# Editing a nanobody against a bacterial ferredoxin

The target is a ferredoxin from Pseudomonadota, or possibly one domain of it. The site spans several strands, helical segments and nearby loops, mixing hydrophobic side chains with polar and charged ones.

Target sequence: MYVILTTKPDEFHTVMEDGVTSVESYDYIFYGRKRANFTIAQIDGAERITIVEDTPPNIVNKVPSKLFESFGTLEEARAELDTLTHYGSMDIELRLV

The binder is a 122-residue nanobody, starting from: EVQLVESGGGLVQPGGSLRLSCAASGFKLSNSLSAWYRQAPGKGRELVAGINMFGATKYADSVKGRFTISRDNAKNTLYLQMNSLRPEDTAVYYCAAKVGYAYGGLVGRMYWGQGTLVTVSS

Modelled complex:
């Protein structure tokens, strides 16, 4: 089972804790600036995903892992990421990191 | 609770204009993939225009140059400006969003408004 986890600089980040394995990670570059990171991850027993808000009061959210859209294959997760990020003729790059 | 409420539909003559609004609650539109869809009688639902969380936009070929999607983040409202309307634009227009971004990931479900009817007729 694969999920897409997101970090948005200066807004929030996802913590890779035990039971979550990063498979592929991409920086989303929009008009020459990094605007987000998307990580395709496997959930191996984690019941909750930790998301930390990076603005005051810096809330820590424990989100049930079952609320995330899951994909049966890595190829399906990659295709969804492409759909989410490629709108119009904007200057867009997904950069593997 | 996620909620999307459309307004602004009505009867309009060919060549006329309408502006549709979609008030969103329970999530930030700036953290969503949001769109307008339409469904004409006897047809499937089709994408009209979309806007992603970064402001990039996408349009169906049939509406390019006539319709403009926009988002007001302060009002948490999605808009569709429809110009040069044609009889074939007659449909129920739906606001839709994927809102899974709000907690560091994609929540897998598309949320839909109730729809607003646009009729283009002389």
């Amino acid at each position: 089972m694969y999920v897409i986890l997101t970090t948005k600089p200066d807004e929030f980040h996802t913590v890779m804790e035990d039971g979550v394995t990063s498979v592929e990670s991409y920086d989303y570059i929009f008009y020459g600036r990094k605007r987000a990171n998307f990580t395709i991850a496997q959930i191996d027993g984690a019941e909750r995903i930790t998301i930390v808000e990076d603005t005051p009061p810096n809330i820590v959210n424990k989100v049930p892992s079952k609320l995330f859209e899951s994909f049966g294959t890595l190829e399906e997760a990659r295709a969804e990421l492409d759909t989410l990020t490629h709108y119009g003729s904007m200057d867009i790059e997904l950069r593997l990191v | 609770e996620v909620q999307l409420v459309e307004s602004g539909g009505g009867l309009v003559q060919p060549g006329g204009s309408l502006r549709l609004s979609c008030a969103a609650s329970g999530f930030k539109l700036s953290n969503s993939l949001s769109a307008w869809y339409r469904q004409a009688p006897g047809k499937g639902r089709e994408l009209v225009a979309g806007i992603n969380m970064f402001g990039a936009t996408k349009y169906a070929d049939s509406v390019k140059g006539r319709f403009t999607i926009s988002r007001d983040n302060a009002k948490n409202t999605l808009y569709l400006q429809m110009n040069s309307l044609r009889p074939e634009d007659t449909a129920v227009y739906y606001c839709a969003a994927k809102v899974g971004y709000a907690y560091g990931g994609l929540v897998g479900r598309m949320y839909w408004g109730q729809g607003t009817l646009v009729t283009v007729s002389s």

Nothing here is measured in a lab: all structures and binding effects are computed predictions. Residues are numbered sequentially along each chain, without an antibody scheme. Each step edits the binding loops (CDRs) of the current lead, initially the starting design, which cannot be placed reliably on the target.

## 1. I51→W and Y103→L

Combining I51→W in CDR2 with Y103→L in CDR3 gives a poorer predicted binder. Neither design has a dependable pose, so contacts cannot explain the difference. The starting design stays.

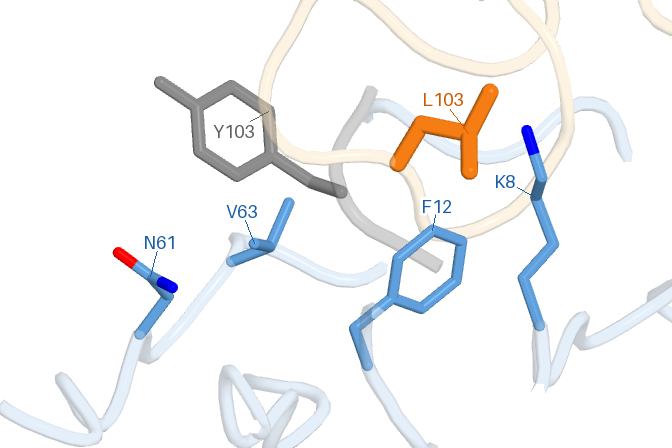
Y103→L near target K8, F12, N61 and V63, with the old side chain gray, the new one orange and target residues blue. Only one of the repeated predictions is pictured each time, with dashes for its possible hydrogen bonds; the description keeps to bonds found in a majority of the models.

## 2. G100→L

G100→L in CDR3 is expected to enhance affinity, and this variant becomes the current lead. A credible pose emerges, with the leucine against target L84. Glycine has no side chain to offer, so leucine may help by burying hydrophobic surface or by making the loop less flexible.

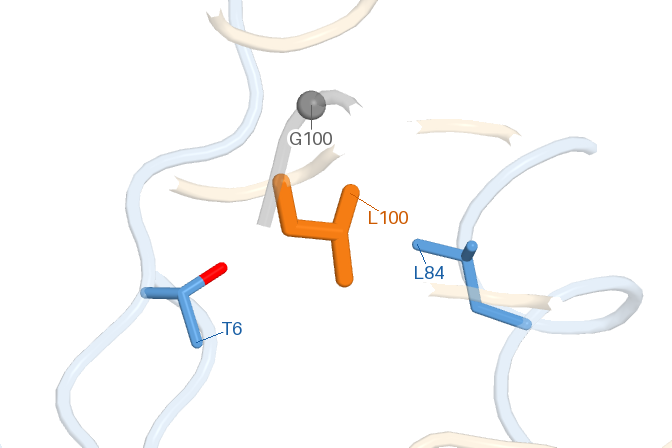
G100→L beside target T6 and L84.

## 3. G50→Y and K58→I

The calculation disfavors G50→Y with K58→I, both in CDR2, and they are dropped. In the current lead, binder G50 grazes target Y87 and binder K58 rests against it. The variant's placement is uncertain; crowding by the new tyrosine is one possible cause.

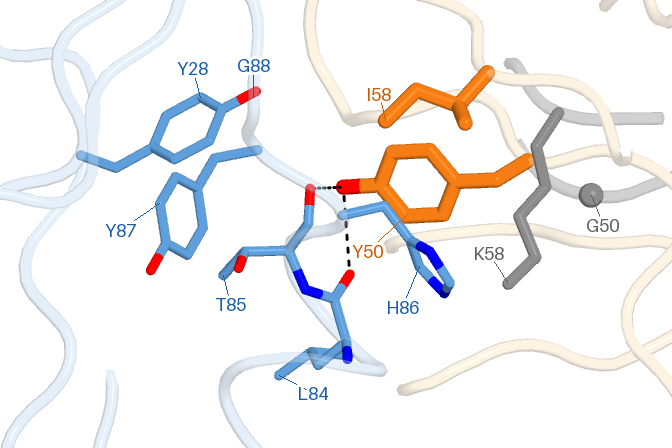
G50→Y and K58→I with target Y28 and the stretch from L84 to G88.

## 4. L106→R and V107→I

The CDR3 edits L106→R and V107→I make a better predicted binder, and both are kept. Arginine only brushes target L67, where leucine packed. Valine at 107 touched target F68, while isoleucine also reaches V63 and forms backbone-to-backbone hydrogen bonds with L67 and E69.

Elsewhere, binder Y103 and R109 gain packing against target N61 and E69 respectively, and binder K98 loses its salt bridge to E69. Isoleucine's extra carbon plausibly improves the fit, though either edit could be responsible.

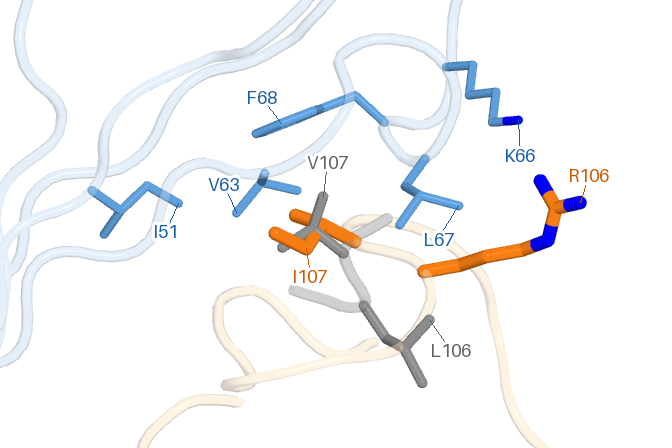
V107→I and L106→R among target I51, V63, K66, L67 and F68.

## 5. G108→E and R109→L

Together, G108→E and R109→L in CDR3 are expected to reduce affinity sharply, so neither stays. Binder G108 lay just within reach of target E69, and R109 formed a salt bridge with it. The edits remove that positive partner and add a negative neighbor, which may be why no reliable pose remains.

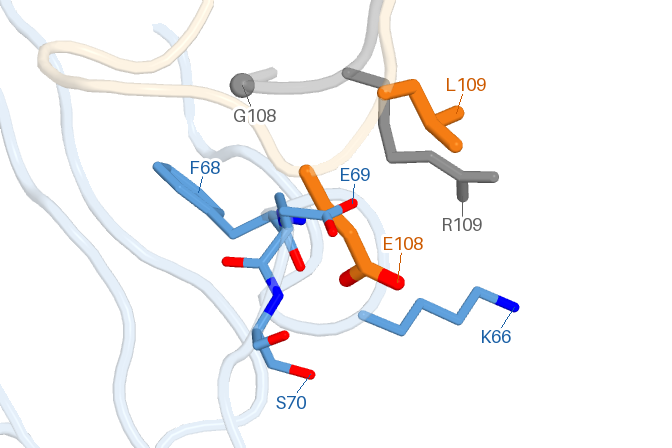
G108→E and R109→L laid onto the earlier design's pose, near target K66, F68, E69 and S70.

## 6. S30→Y and I107→W

S30→Y in CDR1 plus I107→W in CDR3 is strongly disfavored by the calculation and discarded. Y30 keeps the backbone hydrogen bond to target K8 and adds packing with E11, while W107 retains isoleucine's partners. Binder N31 loses packing with target F12, and R109 with E69, but other interactions appear. The contacts do not explain so large a drop.

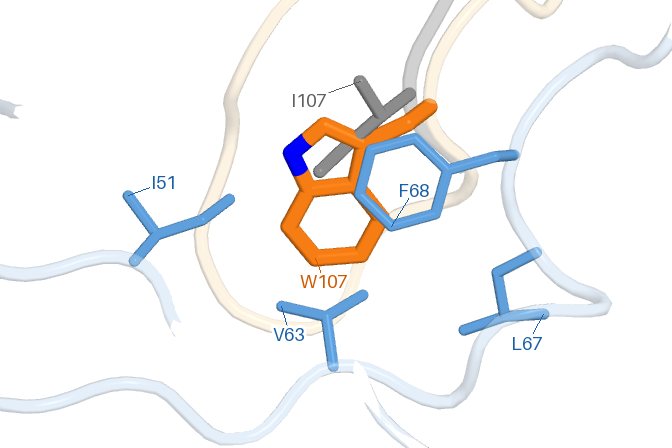
I107→W beside target I51, V63, L67 and F68.

## 7. A56→I and R109→S

With A56→I in CDR2 and R109→S in CDR3, the design is superior by the score and becomes the current lead. Alanine touched target F30 and M90; isoleucine lies against F30, Y87 and I92. Serine replaces the salt bridge to target E69 with a hydrogen bond, and binder F54 leaves target A36. Broader hydrophobic packing may help, but neither edit is tested alone.

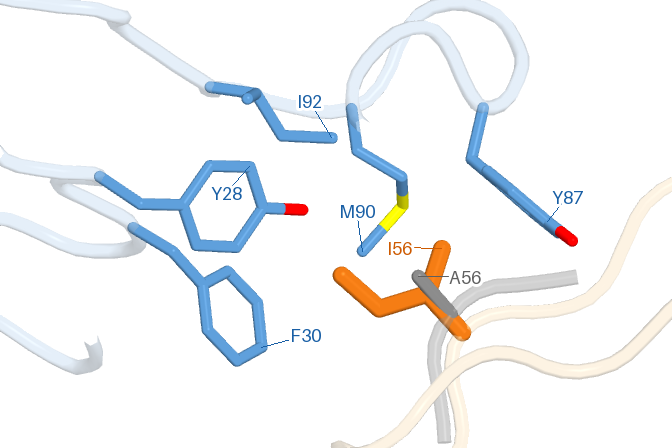
A56→I among target Y28, F30, Y87, M90 and I92.

## 8. Y101→W

The single CDR3 edit Y101→W yields a much poorer predicted binder, so tyrosine stays. It sits against target F12, I51 and E53 while hydrogen bonding to E53 and N61. Tryptophan still packs here but makes neither bond, and binder N52, F54 and Y103 also lose contacts. This partly polar patch seems to suit a ring tipped with a hydroxyl.

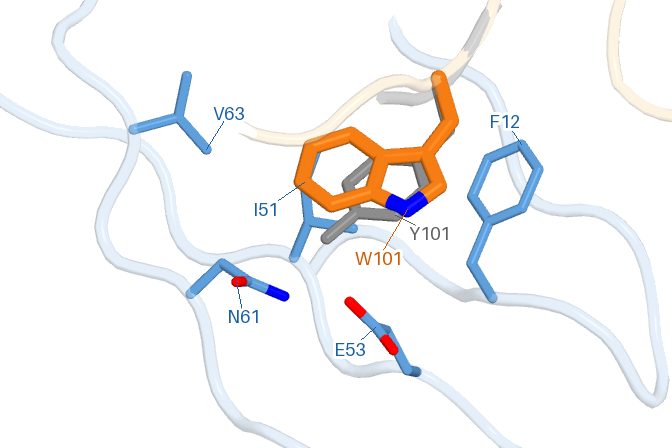
Y101→W with target F12, I51, E53, N61 and V63.

## 9. I107→D

I107→D in CDR3 is expected to reduce affinity greatly and is rejected. Isoleucine nestled against target V63 and F68, whereas the variant has no trustworthy placement. Burying a charged carboxylate against those nonpolar side chains would probably be costly.

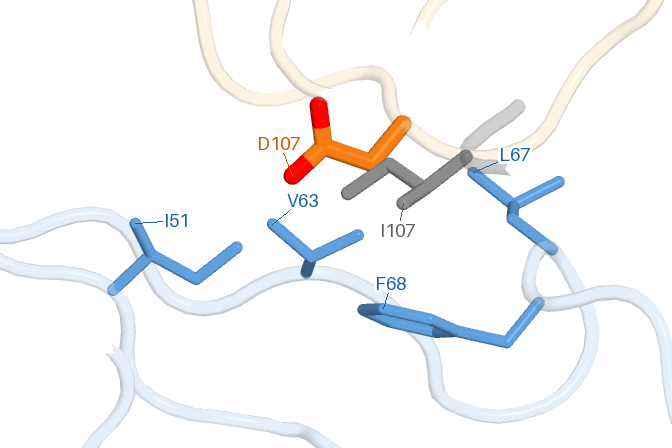
I107→D near target I51, V63, L67 and F68.

## 10. N31→F and I107→V

Pairing N31→F in CDR1 with I107→V in CDR3 is far inferior by the score, and the current lead stands. Phenylalanine keeps asparagine's contact with target F12 and adds K8 and E11. Valine preserves the backbone bonds but no longer reaches target V63.

Binder K28 also loses its salt bridge to target E11, and Y103 and S109 lose hydrogen bonds. The added aromatic packing apparently cannot compensate.

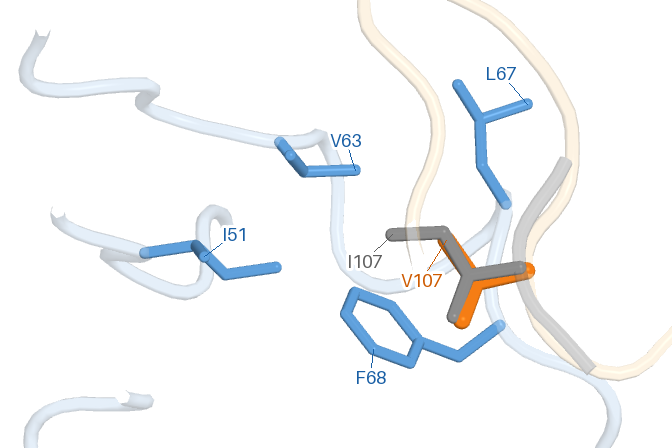
I107→V alongside target I51, V63, L67 and F68.

## 11. S30→E and R106→E

The calculation heavily disfavors S30→E in CDR1 with R106→E in CDR3, and both are dropped. E106 packs more closely against target L67 than arginine did. E30 keeps the backbone bond to target K8 but brings a negative charge near E11. Repulsion may contribute, as may the loss of binder K28's salt bridge to E11 and of packing by N31 and F54.

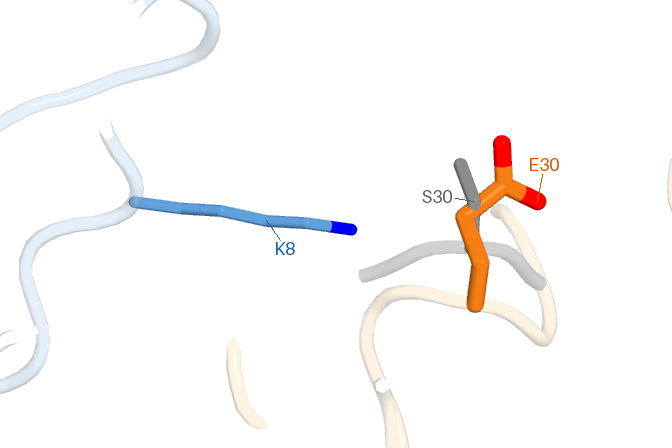
S30→E next to target K8.

## 12. Y103→P and S109→R

A poorer predicted binder results from Y103→P and S109→R in CDR3, so neither is kept. Tyrosine lay against target I59 and N61, with a backbone hydrogen bond to N61. Proline, which lacks a backbone NH and restricts loop shape, only skims E53 and N61. The restored arginine makes just glancing contact with target E69, losing serine's hydrogen bond. Either edit could matter.

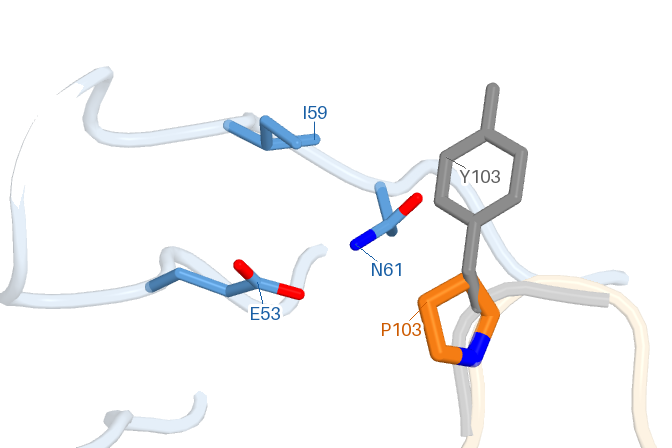
Y103→P near target E53, I59 and N61.

## 13. K28→H and Y101→D

K28→H in CDR1 and Y101→D in CDR3 are together expected to reduce affinity steeply and are set aside. The pose becomes uncertain. Mostly neutral histidine is an unlikely substitute in lysine's salt bridge to target E11, while aspartate removes the ring and would face the like-charged target E53.

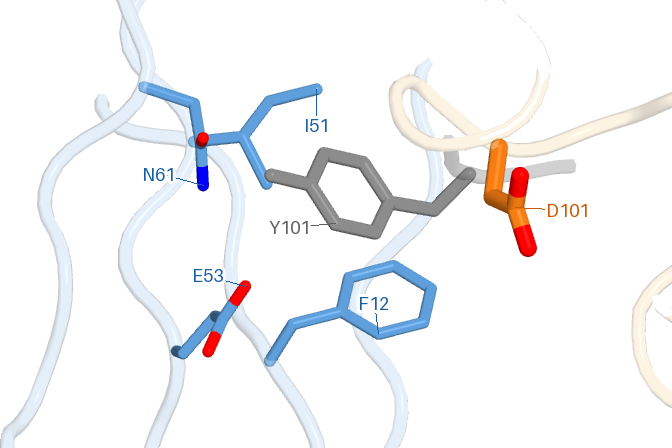
Y101→D with target F12, I51, E53 and N61.

## 14. I56→A and I107→V

The reversions I56→A in CDR2 and I107→V in CDR3 give a far poorer predicted binder, so both isoleucines stay. Alanine retains target Y87 but loses F30 and I92, and valine again falls short of V63. Binder Y103 and S109 lose hydrogen bonds too. Thinner packing in both places is a plausible cause.

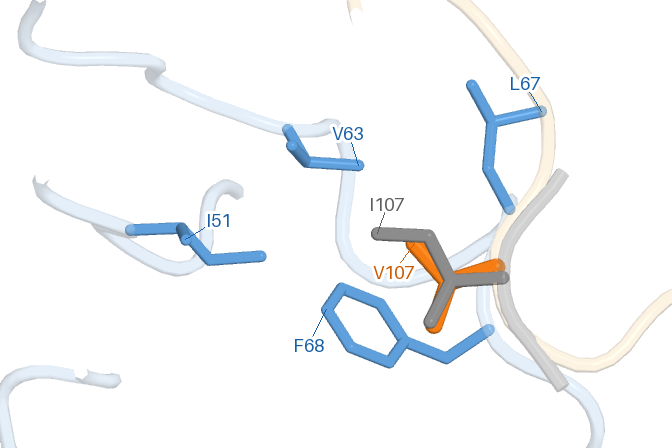
I107→V among target I51, V63, L67 and F68.

## 15. G50→E and I56→S

The calculation favors G50→E with I56→S, both in CDR2, making this the current lead. Glycine's light touch on target Y87 and isoleucine's hydrophobic contacts give way to a new arrangement: both new residues pack against target H86 and hydrogen bond to it.

Binder N52 shifts from target Y87 to H86 and bonds to the T85 backbone, while binder L33 trades Y87 for T83. Histidine can both donate and accept hydrogen bonds, and this network seems to outweigh the lost packing and the loss of binder K28's salt bridge.

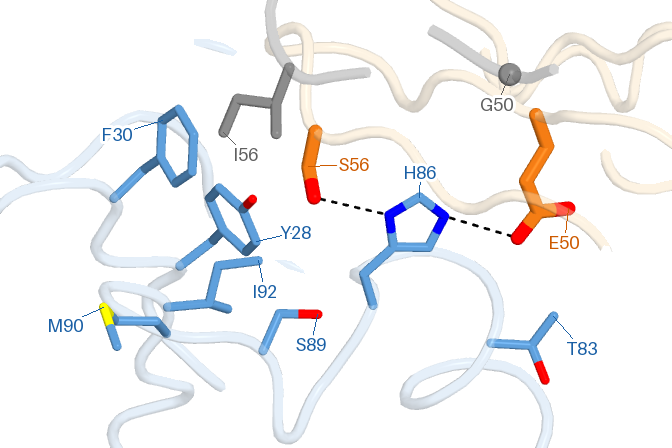
I56→S and G50→E with target Y28, F30, T83, H86 and I92.

## 16. E50→Y and S56→Q

E50→Y and S56→Q in CDR2 leave the design far inferior by the score and are discarded. Tyrosine meets target Y87, while glutamine bonds to Y28 and touches F30 and G88. Neither engages target H86, and binder N52 loses it too, supporting the inference that the histidine network matters.

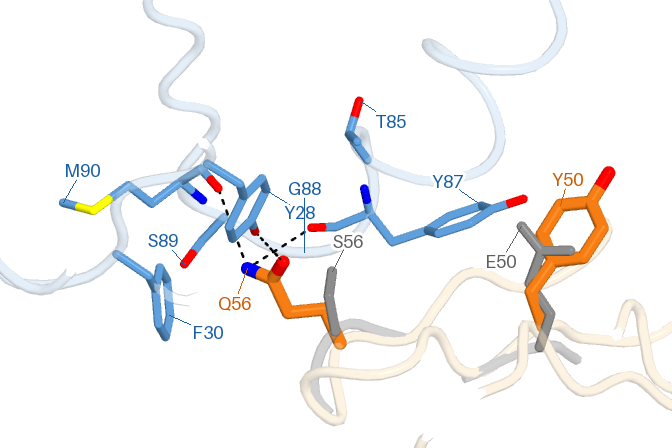
S56→Q and E50→Y near target Y28, F30, Y87 and G88.

## 17. N31→K and N52→S

N31→K in CDR1 with N52→S in CDR2 is expected to reduce affinity substantially, and the current lead holds. N31 bonded to target K8 and touched F12, while N52 engaged T85 and H86. The variant cannot be placed with confidence. Lysine might repel K8, and serine may be too short to stand in for asparagine.

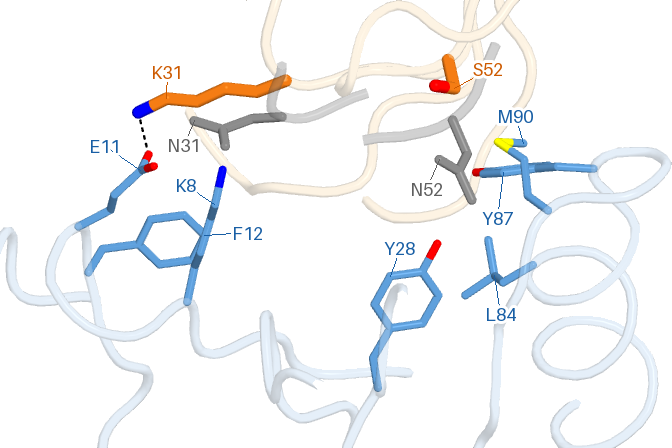
N52→S and N31→K with target K8, E11, F12, Y28, L84 and Y87.

## 18. Y101→K and I107→L

The CDR3 pair Y101→K and I107→L is strongly disfavored by the calculation and rejected. No convincing pose remains. Lysine probably cannot reproduce tyrosine's ring packing against target F12 and I51, and leucine's different branching may fit V63 and F68 less well.

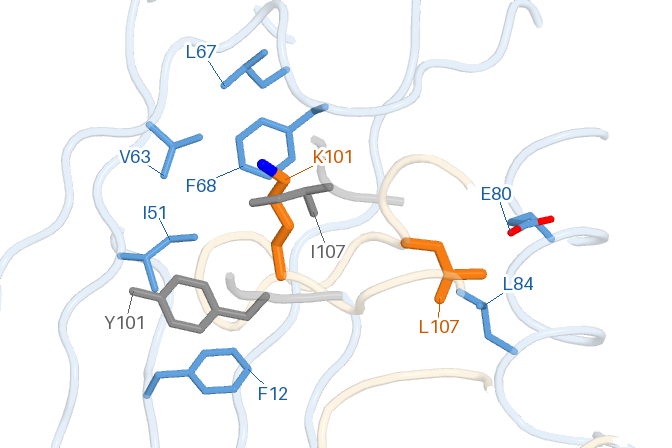
I107→L and Y101→K laid onto the earlier design's pose, near target F12, I51, V63 and F68.

## What this target wants from a binder

The best design comes from step 15 and is a far better predicted binder than the start, with a confidently modelled interface. Its net edits are G50→E, A56→S, G100→L, L106→R, V107→I and R109→S.

Final sequence: EVQLVESGGGLVQPGGSLRLSCAASGFKLSNSLSAWYRQAPGKGRELVAEINMFGSTKYADSVKGRFTISRDNAKNTLYLQMNSLRPEDTAVYYCAAKVLYAYGGRIGSMYWGQGTLVTVSS

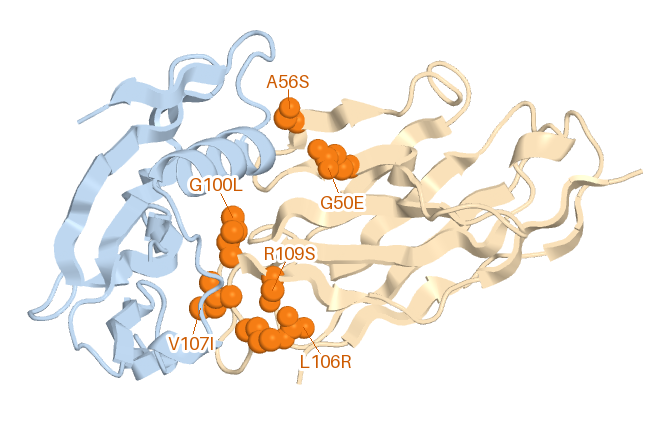
The whole final complex, with the target pale blue, the binder pale orange and side chains that differ from the start as orange spheres.

The clearest preferences, backed by single edits, lie in CDR3. The predictions favor leucine at binder position 100 against target L84, and tyrosine at 101, packing against F12 and I51 while bonding to E53 and N61. At 107 they favor isoleucine, which reaches target V63 and F68 as its backbone pairs with L67 and E69.

Paired edits suggest the rest. In CDR2, the predictions favor polar E50, N52 and S56 around target H86, even over a hydrophobic residue at 56. They also support keeping binder N31 by target K8 and F12, and Y103 by I59 and N61.

The predictions argue against tryptophan at binder position 101 and aspartate at 107. Less directly, they disfavor charged residues at 101, valine, leucine or tryptophan at 107, tyrosine at 50, proline at 103, and acidic side chains beside target E11 or E69.